# Mutational analysis of a minibinder against a recombinase catalytic domain

The target is a resolvase/invertase-type recombinase catalytic domain-containing protein from Lachnospiraceae.

Target sequence: MILVLVEKAYGFIKSRKSEPVVIDMSAQMHEFAGLNGIDLLDVKVDRQGSYDYDRPKINELMEGLETGTYSLILIRDINDITRDREQQEEFLRQVRDYGGTVVSIYDGPIRIGDDEC

Starting binder sequence: MSAEEIRRLYSRAIFAFSRSLFKEFKELLAERGIEYGDENDDLFTAYFRKRKPEFERLFYLAVALA

All structures and effects on binding are a model's predictions, presumably reasonable, and none has been measured.

Round 1. F44E replaces a phenylalanine in the binder's second helix that rests against target D54 and P56. The mutation is predicted to be severely damaging, and no reliable pose is found. Glutamate probably fails because it gives up a nonpolar contact with the proline and brings negative charge near the aspartate. The starting design remains the parent, meaning the best design so far, on which each round builds.

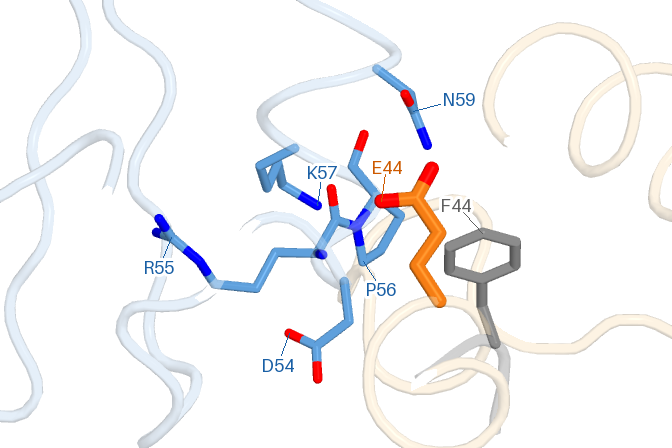
F44E overlaid on the parent's pose near target D54 and P56, with the old side chain in gray, the new one in orange and target residues in blue. Here and below, any dashes link polar atoms that lie close in one sampled model; the text counts only contacts that most of the models share.

Round 2. F15E+K26Y+F44L alters both helices. In the first, binder F15 lies against target Y53, E90, F91 and Q94, and K26 forms a salt bridge with target E63; F44 is the contact with target D54 and P56. Predicted affinity decreases sharply, and the model cannot place the binder with confidence. Exchanging a well-packed ring for a carboxylate beside target E90 is a plausible cause, though the other two mutations may contribute.

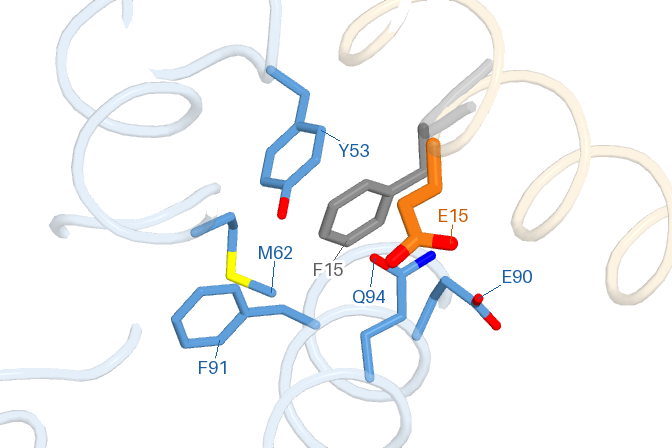
F15E overlaid on the parent's pose, with target Y53, E90, F91 and Q94.

Round 3. L43A+T45N changes two residues of the second helix. Binder L43 has no lasting target contact, while T45 hydrogen-bonds to target Q48 and the D54 backbone and also leans on D54. The pair is predicted to be tolerated, with no clear gain, so the parent is kept. N45 reproduces the threonine's contacts, although binder R49 loses its salt bridge to target D54. A small, neutral hydrogen-bonding side chain appears sufficient here.

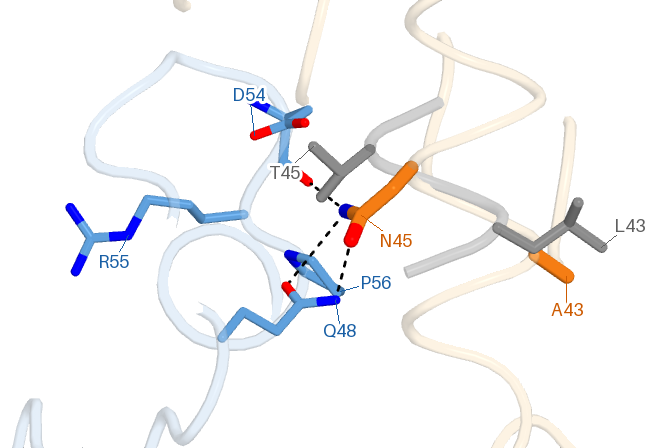
L43A+T45N, with target Q48, D54 and P56.

Round 4. S11T+K26L+F48W affects binder S11, which touches target Q87, K26, which pairs with target E63, and F48, which rests on target D54. The combination is expected to hurt badly and yields no dependable pose. A lost salt bridge or crowding by the larger tryptophan could be responsible, but the individual effects cannot be separated.

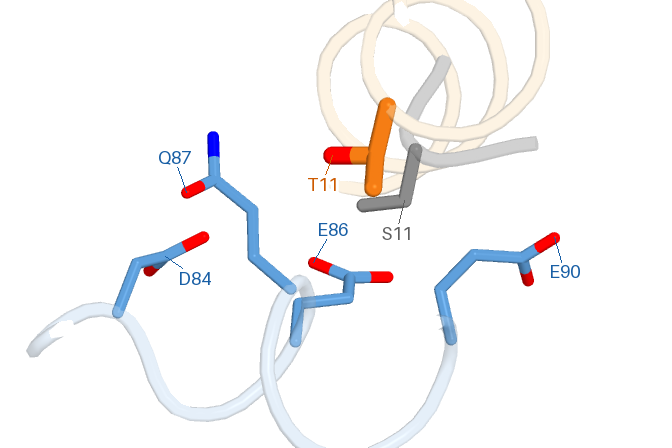
S11T, with target E86, Q87 and E90.

Round 5. In S18D+F22V+F44L, the original binder S18 hydrogen-bonds to target N59 and the Y53 backbone, F22 covers target P56, N59, E60 and E63, and F44 meets target D54 and P56. These mutations are predicted to diminish binding greatly, leaving the pose uncertain. Both rings around target P56 shrink while an acid enters an already acidic region, and either change could destabilize the interface.

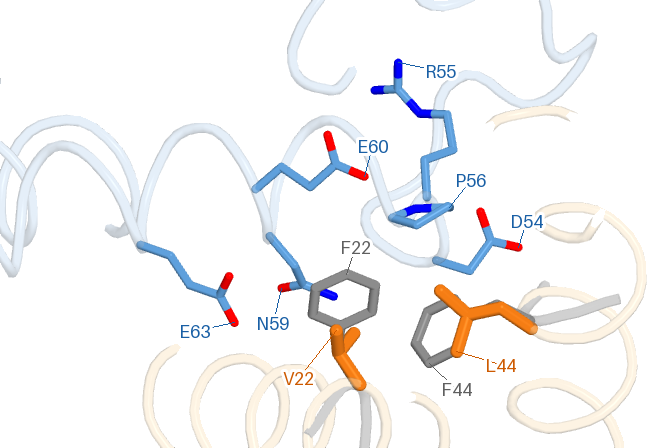
F22V+F44L overlaid on the parent's pose, with target D54, P56, N59, E60 and E63.

Round 6. A30R+D41Y+T45D includes one position, binder A30, with no regular target contact. Binder D41 forms a salt bridge with target K57, touches P56, lies near E60 and bonds through its backbone to Q48; binder T45 bonds to target Q48 and D54. A large decrease in affinity is predicted, with no trustworthy pose. The likely difficulty is that an acid is removed beside the target's lysine and another is added beside its aspartate.

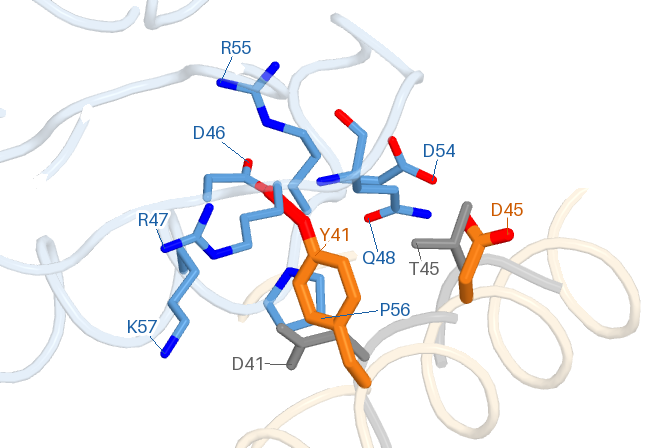
D41Y+T45D, with target Q48, D54, P56 and K57.

Round 7. S11H+S18N+T45D replaces three small hydroxyl-bearing binder residues: S11 at target Q87, S18 at target Y53 and N59, and T45 at target Q48 and D54. The set is expected to reduce affinity drastically, and the complex is not confidently modelled. Histidine and asparagine may be too large for the serine sites, and D45 may repel target D54.

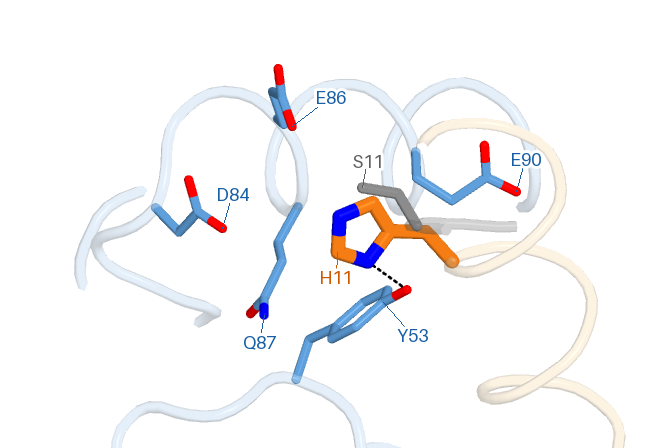
S11H, with target Y53, E86, Q87 and E90.

Round 8. T45Y alone substitutes the binder threonine that hydrogen-bonds to target Q48 and the D54 backbone. It is predicted to diminish binding. The tyrosine lies across target Q48, D54, R55 and P56 but makes neither hydrogen bond. Given that asparagine keeps both and is tolerated in round 3, polar anchoring seems to matter more here than a broader contact.

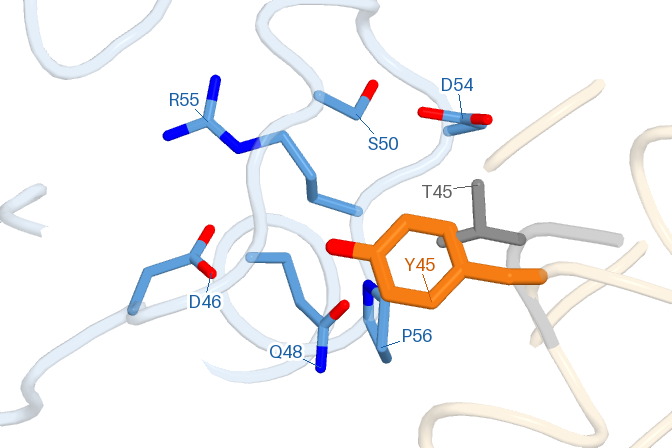
T45Y, with target Q48, D54, R55 and P56.

Round 9. F15L+F22W exchanges two phenylalanines of the binder's first helix, F15 at target Y53, E90, F91 and Q94, and F22 at target P56, N59, E60 and E63. Predicted affinity decreases. L15 no longer reaches target F91 or Q94, W22 misses target E63 despite its size, and binder T45 stops leaning on target D54. Shape, beyond hydrophobicity, probably matters at one or both sites.

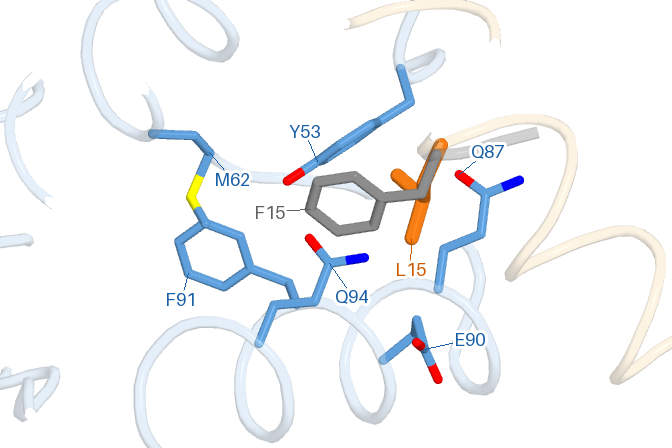
F15L, with target Y53, E90, F91 and Q94.

Round 10. R8E+Y36I+D42S involves binder R8, which only grazes target E86, Y36, a loop residue resting on target P56, and D42, which hydrogen-bonds to target Q48. Together they are expected to hurt. The new residues merely brush target E86, E60 and Q48, respectively, although binder S18 gains some contact with target Y53. The two lost contacts and an added acid near target E86 could each account for the decline.

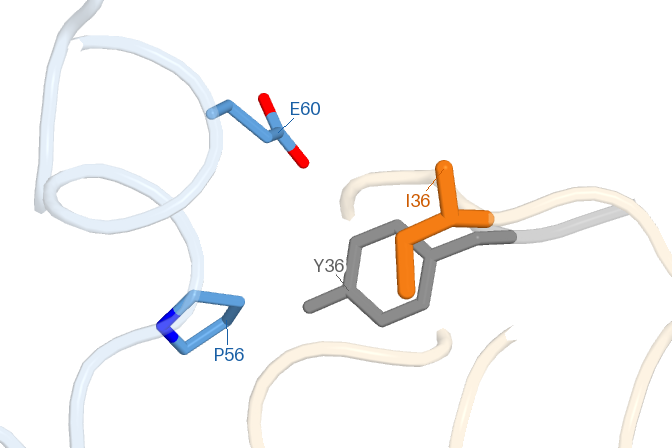
Y36I, with target P56 and E60.

Round 11. S11H+S18Y+T45D revisits binder S11 (at target Q87), S18 (at target Y53 and N59) and T45 (at target Q48 and D54). The variant is predicted to be highly damaging, and no convincing pose emerges. Tyrosine may not fit where serine approaches the target backbone. However, S11H and T45D are shared with round 7, so position 18 need not be the cause.

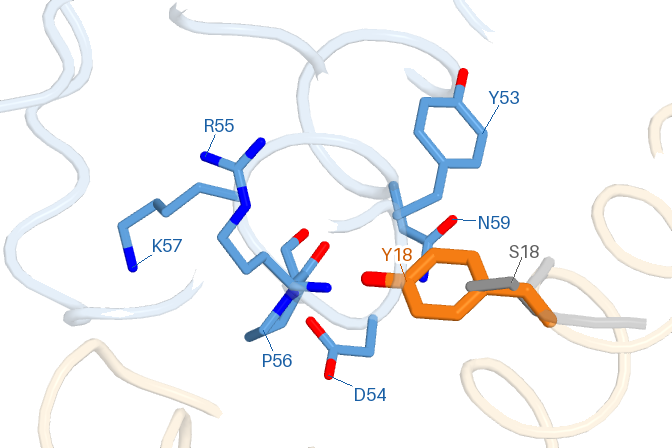
S18Y overlaid on the parent's pose, with target Y53, D54 and N59.

Round 12. R12N shortens a first-helix binder residue that lies along target E90, close to the like-charged R93. Predicted affinity decreases steeply, and the binder's placement becomes unreliable. A long, positive side chain at target E90 apparently outweighs any repulsion from R93, and asparagine offers neither the reach nor the charge.

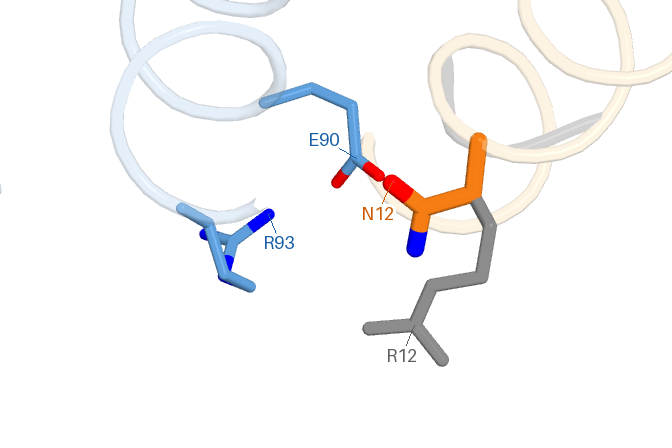
R12N overlaid on the parent's pose, with target E90 and R93.

Round 13. R8K swaps the binder arginine that makes only glancing contact with target E86. The mutation is predicted to be tolerated, leaving binding essentially unchanged, and is not adopted. Lysine settles more fully against target E86, but with the charge conserved, this peripheral contact seems to add little.

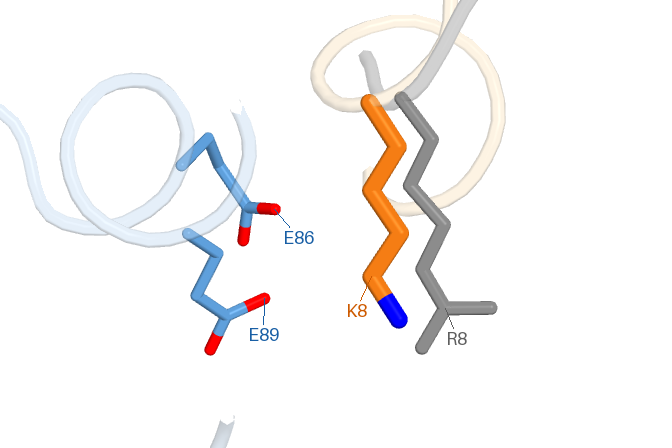
R8K, with target E86 and E89.

Round 14. S11V replaces the binder serine that touches target Q87. It is predicted to boost binding, and the variant becomes the parent. Valine contacts target E86, Q87 and E90, while binder R19 loses its salt bridge to target E66. A compact nonpolar group probably fills the space among these side chains better than serine. The similarly shaped threonine was tried only alongside other mutations, so round 4 says little about its own fit.

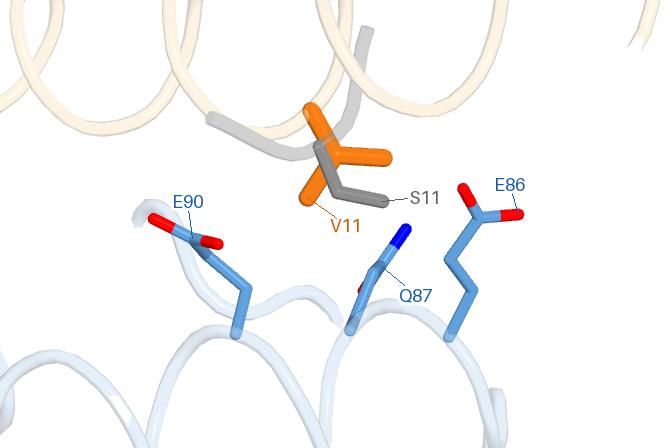
S11V, with target E86, Q87 and E90.

Round 15. R7Y+R12K+T45N is made on the S11V parent. There, binder R7 forms a salt bridge with target E86, R12 forms one with target E90 and touches R93, and T45 hydrogen-bonds to target Q48. The combination is expected to enhance affinity, and all three mutations are carried forward. Y7 hydrogen-bonds to target D84 and Q87 and rests on D84 and E86. K12 keeps the bridge to target E90 without pressing on R93, and N45 adds hydrogen bonds to target D54. Elsewhere, binder R8 and K23 settle against target E86 and E63, respectively, while V11 leaves target E86. The extra hydrogen bonds may explain the gain, but no mutation can be credited alone.

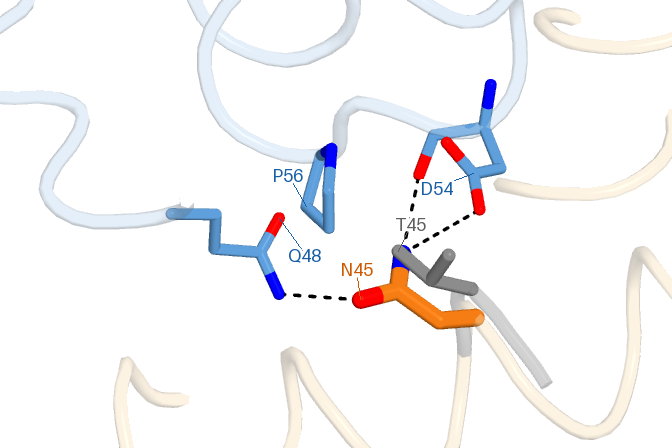
T45N, with target Q48, D54 and P56.

Round 16. R8W+K12R changes binder R8, now lying against target E86, and reverses the mutation at K12, the partner of target E90. The pair is predicted to diminish binding markedly and is dropped. W8 touches target E86 and E89, and R12 makes the same contacts as lysine, while binder K23 and N45 lose packing on target E63 and D54. These contacts hardly explain so large an effect. Since earlier parents carry R12, replacing a positive charge with a bulky ring at position 8 is the likelier cause.

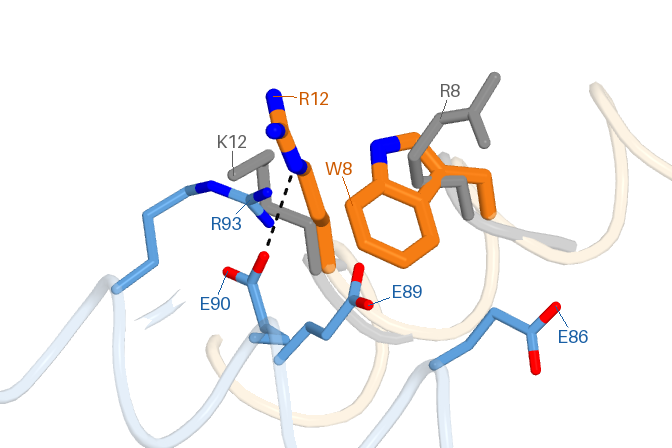
R8W+K12R, with target E86, E89, E90 and R93.

Round 17. K23G+Y36H replaces binder K23, which touches target E63 and forms a salt bridge with E66, and Y36, which rests on target P56. A large loss of affinity is expected, and the parent stands. G23 has no persistent contact, H36 hydrogen-bonds to target E60 instead, and binder N45 and F48 lose packing on target D54 and Y53. Glycine removes a charge pair and may weaken the first helix, although the loop mutation could also contribute.

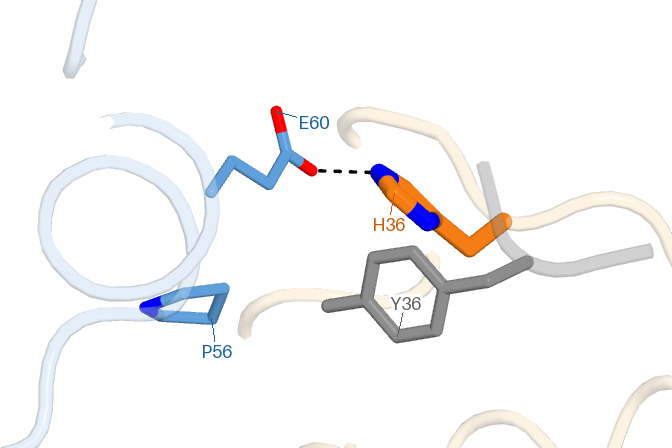
Y36H, with target P56 and E60.

Round 18. I14N+L61A changes binder I14, which leans on target Y53, and L61, a second-helix residue with no consistent target contact. The pair is predicted to be advantageous and is adopted. N14 hydrogen-bonds to target Y53 and D54, and A61 stays clear of the target. Binder V11 gains a backbone hydrogen bond to target Y53 and packing on Y53 and E86. In exchange, binder Y7 and F15 lose contacts with target Q87, and Y10 leaves target Y53. An amide probably suits this polar loop better than isoleucine, though an indirect effect of L61A is not excluded.

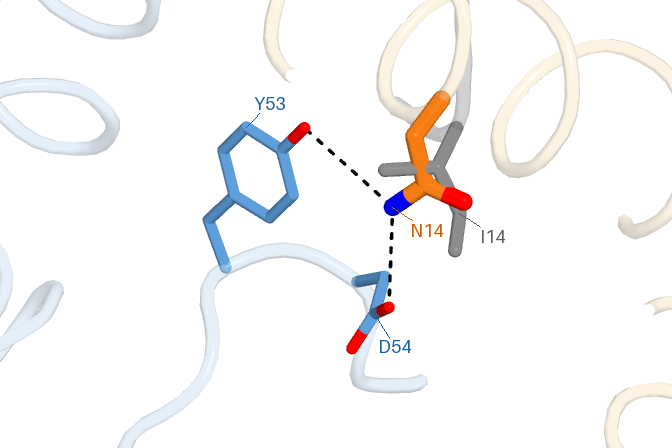
I14N, with target Y53 and D54.

The best design overall is the round 18 variant, R7Y+S11V+R12K+I14N+T45N+L61A. Its interface is modelled with confidence, and its predicted affinity is far above that of the starting design.

Final binder sequence: MSAEEIYRLYVKANFAFSRSLFKEFKELLAERGIEYGDENDDLFNAYFRKRKPEFERLFYAAVALA

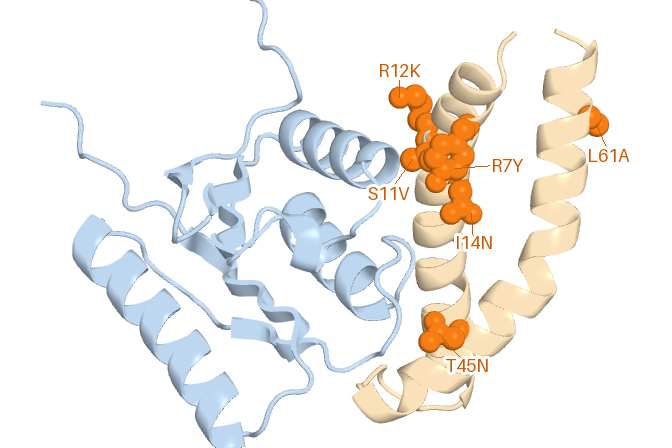
The final complex, with the target in pale blue, the binder in pale orange and side chains that differ from the start as orange spheres.

For this largely acidic target surface, the predictions favor aromatic packing supported by positive charges and neutral hydrogen-bonding groups. Binder F15 fits among target Y53, M62, E90 and Q94, while binder F22 and F44 meet target P56. Phenylalanine is the best-supported choice at all three positions. A compact valine suits binder position 11, and position 12 calls for lysine or arginine opposite target E90.

Evidence for the other positions comes mostly from combined mutations and modelled contacts. Small, neutral polar residues are favored along the target loop containing Q48, Y53 and D54: binder N14, S18 and N45 or T45. Binder Y7 bonds to target D84, and Y36 sits beside target E60. Binder R19, K23 and K26 pair with target E63 or E66, K52 pairs with target D54, and a basic residue at binder position 8 faces target E86. Acidic binder residues belong opposite the target's lysines, as with D38 and D41 at target K57.

The predictions argue against adding acids near target D54 or E90, resizing the central phenylalanines, placing a short neutral residue at binder position 12, or trading the hydrogen bonds at binder position 45 for bulk.